Q: The target is an Rdx family protein from Natronomonas, with the sequence: MVSVDIEYCAPCGLAGTAVTTRRVLVDRLRGYDEVDGVRVEPTHEMVFGVRVGGDRVWTVDPTDRVDPMEAVAAVRTWLRA

The starting nanobody, numbered sequentially rather than by an antibody scheme, is: EVQLVESGGGLVQPGRSLTLSCAASGFTSSSDIMGWYRQAPGKQRELVAAILSEATRYADSVKGRFTISRDNAKNSIYLQMNSLRPEDTALYYCAKATNDDGRINSASSYDYWGQGTQVTVSS

In silico complex, binder last:
Amino acid sequence: MVSVDIEYCAPCGLAGTAVTTRRVLVDRLRGYDEVDGVRVEPTHEMVFGVRVGGDRVWTVDPTDRVDPMEAVAAVRTWLRA
Amino acid sequence: EVQLVESGGGLVQPGRSLTLSCAASGFTSSSDIMGWYRQAPGKQRELVAAILSEATRYADSVKGRFTISRDNAKNSIYLQMNSLRPEDTALYYCAKATNDDGRINSASSYDYWGQGTQVTVSS
Repeated sequence: MVSVDIEYCAPCGLAGTAVTTRRVLVDRLRGYDEVDGVRVEPTHEMVFGVRVGGDRVWTVDPTDRVDPMEAVAAVRTWLRA
Repeated sequence: EVQLVESGGGLVQPGRSLTLSCAASGFTSSSDIMGWYRQAPGKQRELVAAILSEATRYADSVKGRFTISRDNAKNSIYLQMNSLRPEDTALYYCAKATNDDGRINSASSYDYWGQGTQVTVSS
């Protein structure tokens, strides 16, 4: 069992983006029984990224457009061996 | 299009270290899988290490001895090889995959390959 964690820069105003990304990941990871859950984690660091079991598999500059489907692709790729 | 050029191979004694470099030209993304494969004579090409963003994966035979890293500004990945053994002797290839149906451990998932750099570990 692994968790998926979305880290986001809270001072950057990215909470809404993080919630949207979480919803997309929950939907697109249906059927991955090894996934324990998808969580959002606010931070003061200038990041927007996704960890799987503690490993950051995807990140973007917080000033850039966030495409949640890129995060989906990274998580799926990492979970498939 | 994308070209991958490995360097840093050579002849070294057991227990010594080498660093391999792979410079990518053309379009690349930090969201792409990049990795190192190796092939010894008479053997199948095998995964050594892979990197996706900051996450890394290693073959069991090299865990604790080899470290993959990425420098996005230089479009390059590196393989630090410590405590080298004769069984690490092989042609080392840099590889890259760009689709989300890829599997890190499957050579057929990788779209681009370098020409390889020889590592020979011998007394």

A: All structures and binding outcomes here are computed predictions, not measurements.

Q: How does S31D+A55H affect the bound state?

A: It is predicted to be greatly destabilised, with no reliable pose. Binder Ala55 in CDR2 sits against target Asp55, Val57 and Trp78 and pairs backbones with Arg56. Histidine may crowd that spot, though the change at the peripheral binder Ser31 could contribute.

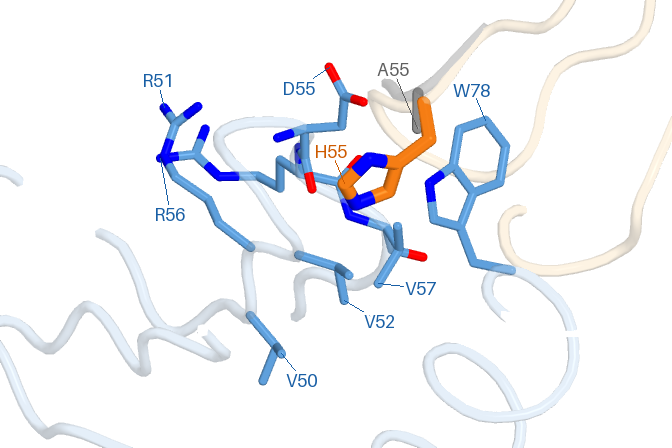
A55H is overlaid on the earlier pose near target Asp55, Val57 and Trp78, with the old side chain gray, the new orange and the target blue. Each close-up shows one of several predicted models, with close polar atoms joined by dashes; the text follows the consensus of the predictions, so the two can differ.

Q: Does E54Y+R57Y reduce the binder's hold?

A: Yes, the predicted hold falls sharply, and no dependable pose emerges. Binder Glu54 forms a salt bridge with target Arg56, and binder Arg57 hydrogen-bonds to the backbone of target Trp78. Neutral tyrosines probably cannot reproduce that arrangement.

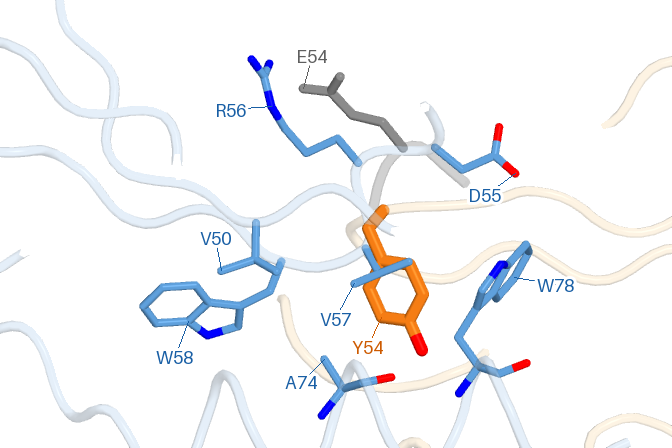
E54Y is overlaid on the earlier pose near target Arg56 and Val57.

Q: D100L+I104P: gain, loss or wash?

A: A predicted gain, making this the running best. In CDR3, Asp100 only grazes target Ala73 and Thr77, whereas Leu100 rests against both and makes a backbone hydrogen bond to Thr77. Pro104 keeps isoleucine's contact with target Trp78. Leucine may suit this uncharged patch of helix, and proline may stiffen the loop.

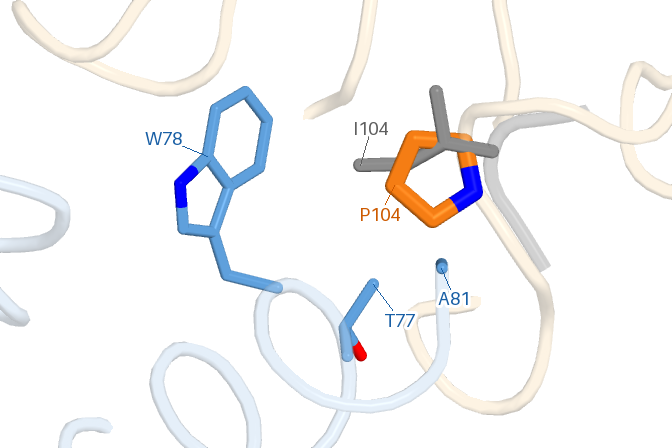
I104P is shown with target Thr77, Trp78 and Ala81.

Q: Does N105T favour or disfavour binding?

A: It strongly disfavours predicted binding. Binder Asn105 lies against target Ala81, and with threonine the pose becomes uncertain. That small contact does not explain so large a loss.

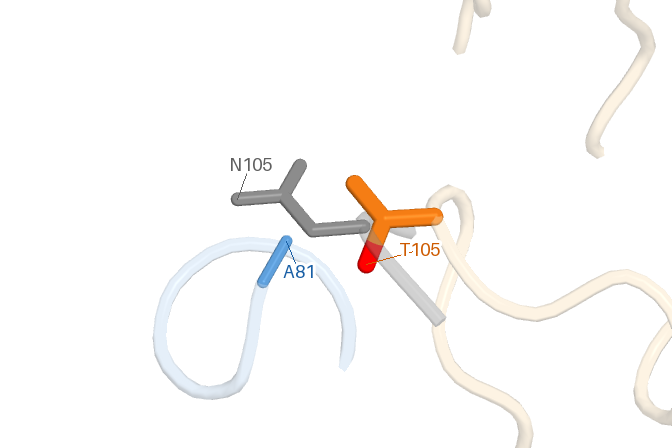
N105T is shown beside target Ala81.

Q: What does L52Y+A55H do to the bound state?

A: The modelled complex is severely destabilised and has no settled pose. Binder Leu52 nestles against target Ala74 and Trp78, with binder Ala55 against the neighbouring strand. Either new ring may be too bulky.

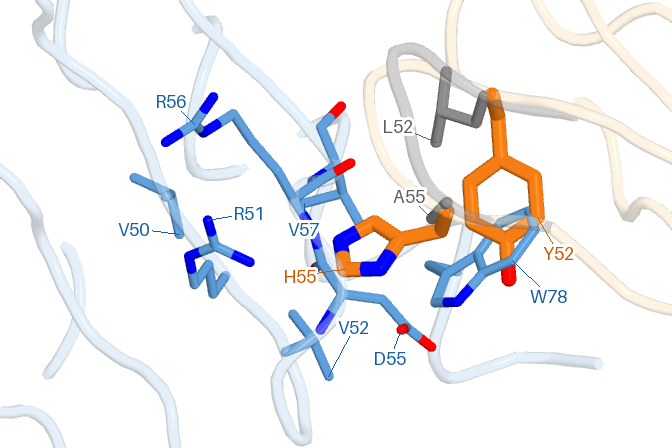
L52Y+A55H is overlaid on the earlier pose near target Asp55, Val57 and Trp78.

Q: Does I33Q+G102Q loosen the hold?

A: Yes, the expected hold is far weaker, without a credible pose. Binder Ile33 leans on target Thr77, while binder Gly102 skims Thr77 and Arg80. Glutamine may be too polar at the first position or too large at the second.

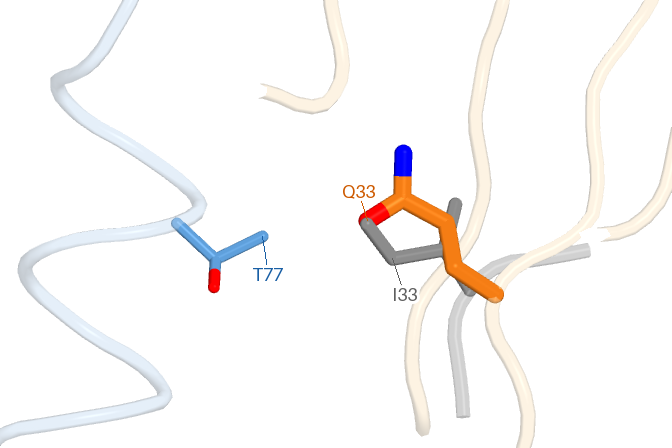
I33Q is shown beside target Thr77.

Q: Is S31N a gain, a loss or a wash?

A: A predicted wash, so it is not kept. Binder Ser31 in CDR1 brushes target Trp58, while asparagine packs against it and hydrogen-bonds to the Thr59 backbone. Binder Leu100 also reaches target Ala74, yet the added contacts bring no clear benefit.

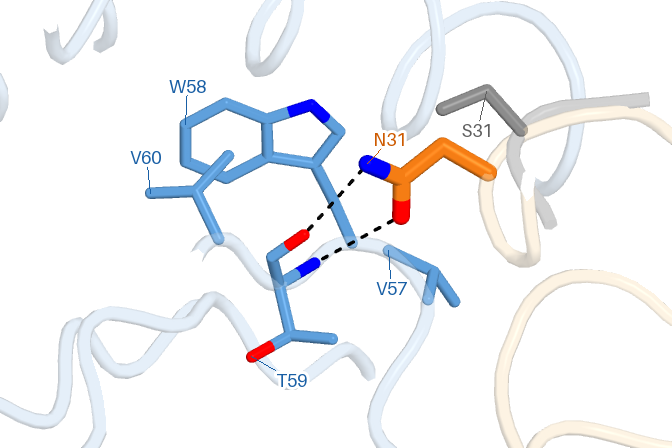
S31N is shown with target Trp58 and Thr59.

Q: Is binding favoured by L100Y+P104D?

A: It is predicted to be disfavoured, and the pose shifts. Binder Tyr100 only grazes target Ala73, losing leucine's packing and backbone bond to Thr77. Binder Asp104 gives up proline's contact with target Trp78, perhaps because a carboxylate suits that aromatic surface poorly.

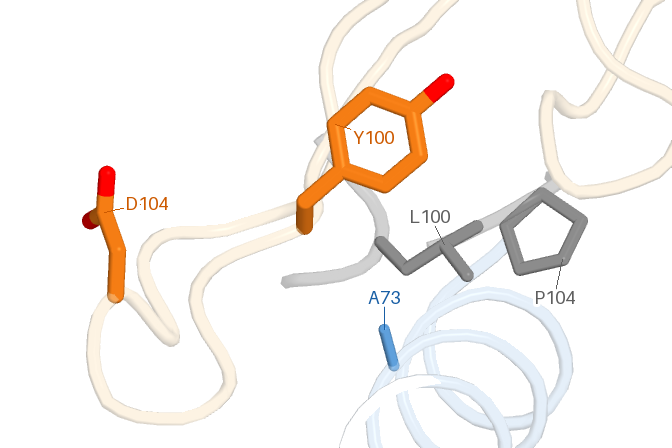
L100Y+P104D is shown near target Ala73, with the old binder overlaid on the new pose.

Q: How would you characterise the impact of I33L?

A: The modelled bound state is stabilised, and this becomes the running best. Binder Ile33 packs against target Thr77, while leucine only brushes Thr77 and Trp78, so the contacts do not explain the improvement.

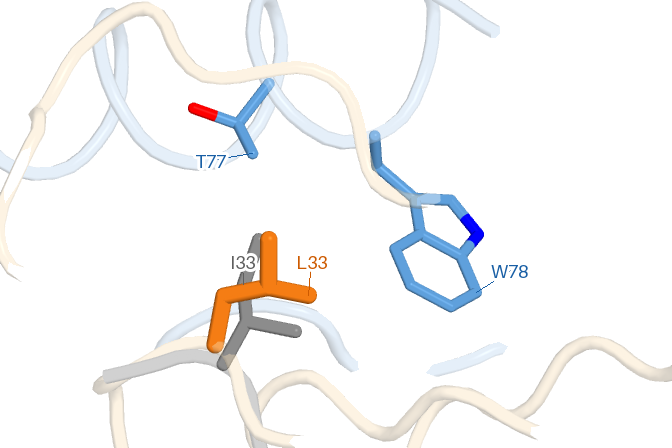
I33L is shown with target Thr77 and Trp78.

Q: Does S31N+D101E reduce the hold?

A: No, the predicted hold becomes firmer, and both changes join the running best. Binder Asp101 has a backbone hydrogen bond to target Arg80, whereas Glu101 lies against Ala73, Arg76 and Arg80 and forms salt bridges with both arginines. Binder Asn31 again engages target Trp58 and Thr59. Since S31N alone makes little difference earlier, glutamate's longer reach is the likelier cause.

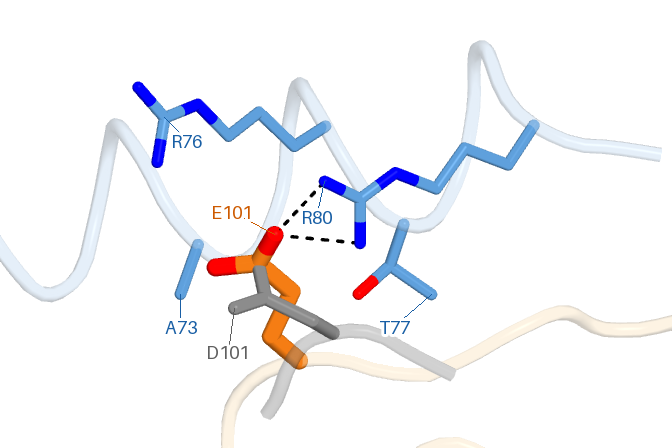
D101E is shown with target Ala73, Arg76 and Arg80.

Q: L33F+L100E: gain, loss or wash?

A: A large predicted loss. Binder Phe33 adds packing against target Thr77, Trp78 and Ala81, but binder Glu100 loses the backbone bond to Thr77 and finds no lasting contact. Charge may be unwelcome there, or the new ring may displace its neighbours.

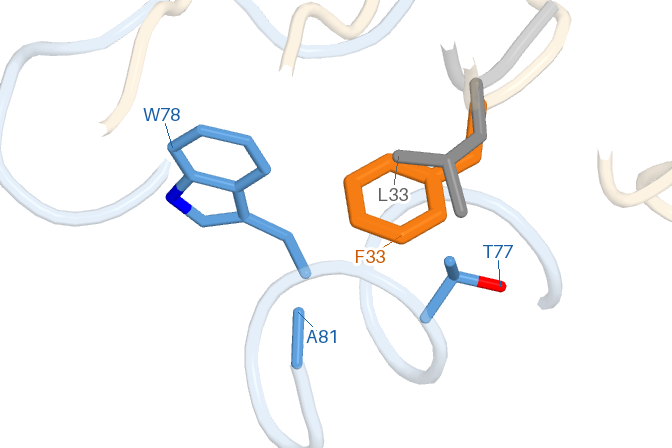
L33F is shown with target Thr77, Trp78 and Ala81.

Q: Does L100V+E101D favour or disfavour binding?

A: Neither, in the prediction, so the running best stands. Binder Val100 keeps the backbone bond to target Thr77. Binder Asp101 still touches target Arg76 and Arg80 but forms a salt bridge only with Arg76, which appears sufficient alongside valine.

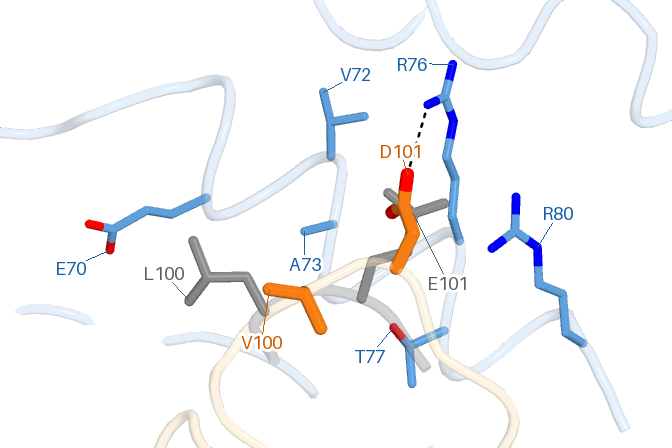
L100V+E101D is shown with target Arg76, Thr77 and Arg80.

Q: How does T56P affect the bound state?

A: It is predicted to be destabilised. Binder Thr56 skims target Trp78, and proline skims Asp55 too, which explains little. Proline may strain the backbone next to the CDR2 segment that pairs with the target strand.

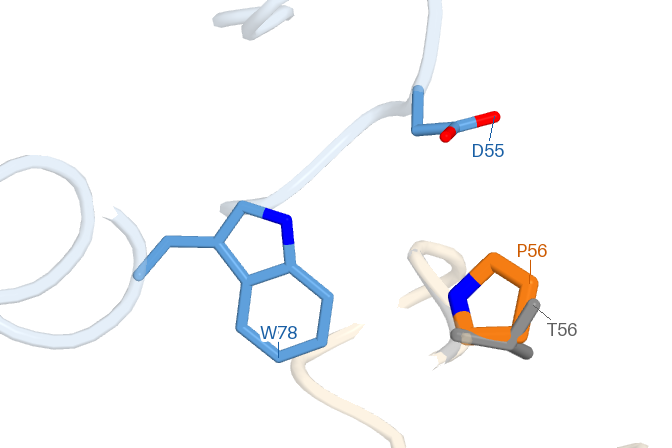
T56P is shown with target Asp55 and Trp78.

Q: Does R57V weaken the hold?

A: Yes, the computed hold is greatly reduced. Binder Val57 still packs against target Trp78 but loses arginine's hydrogen bonds to the Trp78 and Arg80 backbones. Binder Glu101 also loses packing against target Arg76 and Arg80. The long hydrogen-bond donor seems to anchor this end of the helix.

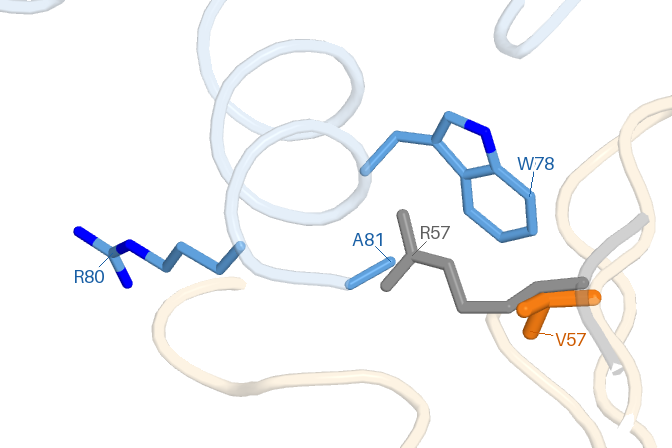
R57V is shown with target Trp78, Arg80 and Ala81.

Q: Is E54Q+E101A a gain, a loss or a wash?

A: A predicted loss. Binder Gln54 keeps its backbone pairing and packing with target Arg56, but not the salt bridge. Binder Ala101 trades the bridges to target Arg76 and Arg80 for a backbone bond to Arg80. Lost charge pairing is the likely cause, though neither site is isolated.

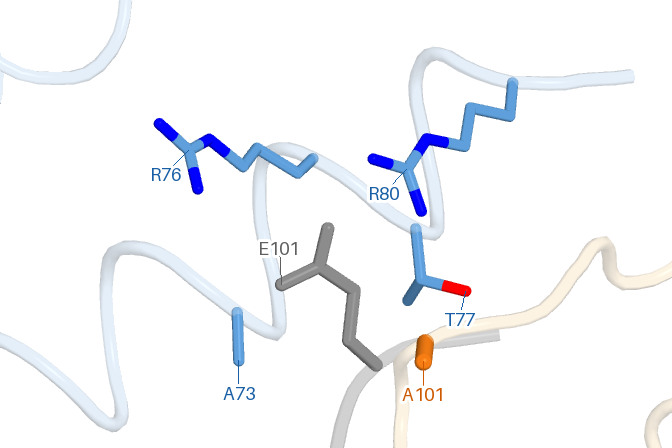
E101A is shown with target Arg76 and Arg80.

Q: Comment on whether S53W+A55Y favours binding.

A: It heavily disfavours modelled binding, leaving no trustworthy pose. Binder Ser53 sits against target Val57, and binder Ala55 against target Asp55 and Trp78. Large rings probably keep the two backbones from pairing.

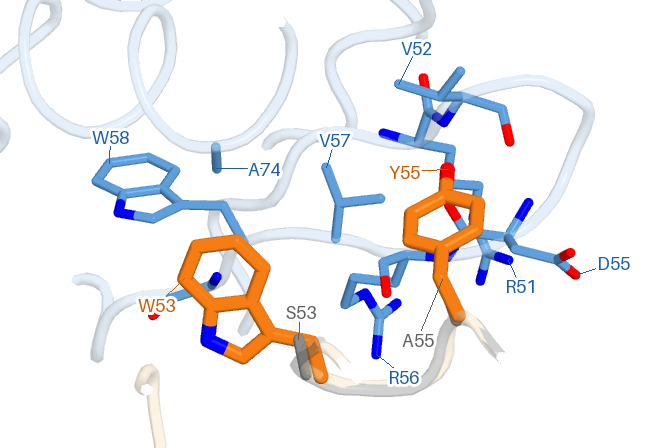
S53W+A55Y is overlaid on the earlier pose near target Asp55, Arg56 and Val57.

Q: What is the impact of L52D+R103G on the bound state?

A: It is predicted to be strongly destabilised, with no convincing pose. Binder Leu52 contacts target Val57, Ala74, Thr77 and Trp78, a largely nonpolar patch where burying aspartate should be costly. Binder Arg103 touches target Arg80 despite their like charges, and glycine may also slacken that loop.

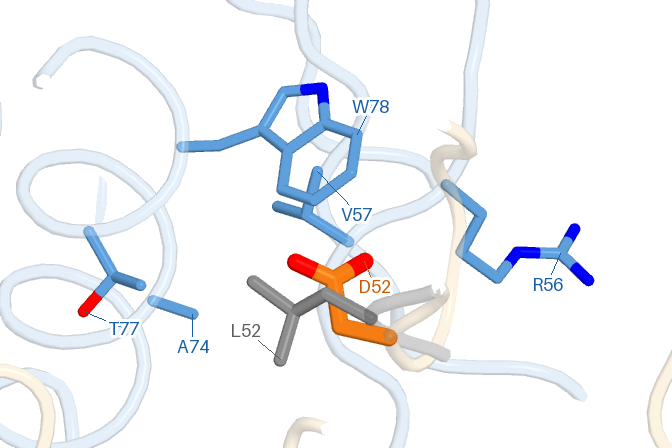
L52D is overlaid on the earlier pose near target Val57, Ala74 and Trp78.

Q: Does L33V+P104W reduce the hold?

A: Yes, the predicted hold drops steeply. Binder Val33 grazes only target Thr77. Binder Trp104 loses proline's Thr77 contact and hydrogen-bonds to the target Trp78 and Arg80 backbones, while binder Arg57 loses its own bond to Arg80. Tryptophan may compete with that anchor, though valine could share the blame.

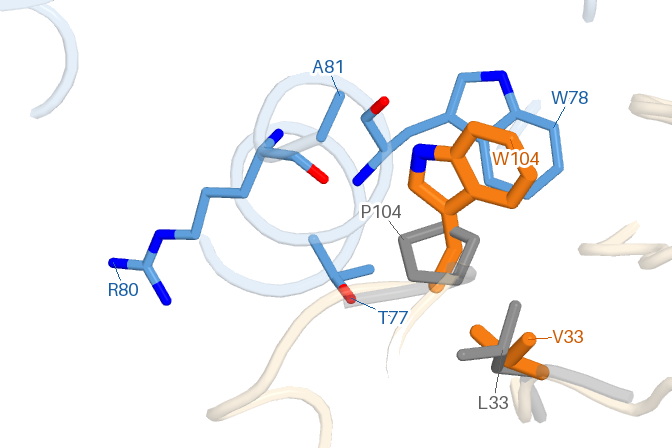
L33V+P104W is shown with target Thr77, Trp78 and Arg80.

Q: Which design is best overall?

A: The one carrying S31N+I33L+D100L+D101E+I104P, predicted to bind far better than the start, with a confidently modelled interface: EVQLVESGGGLVQPGRSLTLSCAASGFTSSNDLMGWYRQAPGKQRELVAAILSEATRYADSVKGRFTISRDNAKNSIYLQMNSLRPEDTALYYCAKATNLEGRPNSASSYDYWGQGTQVTVSS

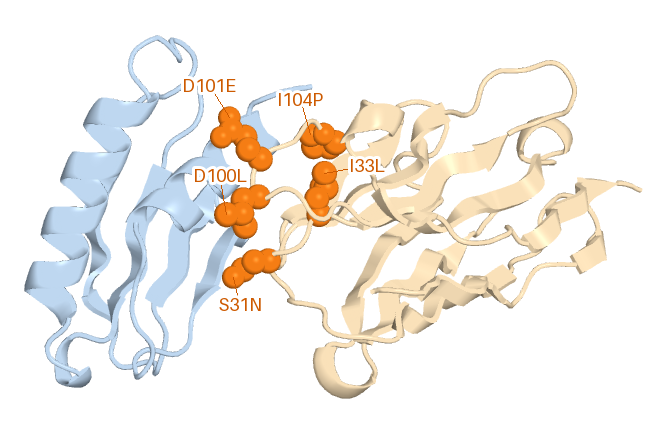
The final complex has the target in pale blue, the binder in pale orange and the changed side chains as orange spheres.

Q: What does this target want from a binder?

A: The predictions favour gripping both the target strand around Arg56 and the helix around Trp78. In the binder's CDR2, that means nonpolar Leu52 between the two, small residues at 53 and 55, acidic Glu54 facing target Arg56, and Arg57 donating hydrogen bonds to the helix end.

In CDR3, they favour leucine or valine at 100, an acid at 101 facing target Arg76 and Arg80, compact Pro104 against target Trp78, and retention of Asn105. In CDR1, leucine is preferred at 33, while serine and asparagine both serve at 31.

They argue against N105T, T56P and R57V individually. Paired changes also suggest avoiding rings at binder positions 52 to 55, acids at 52 or 100, and aspartate or tryptophan at 104. Extra contacts alone do not ensure better predicted binding.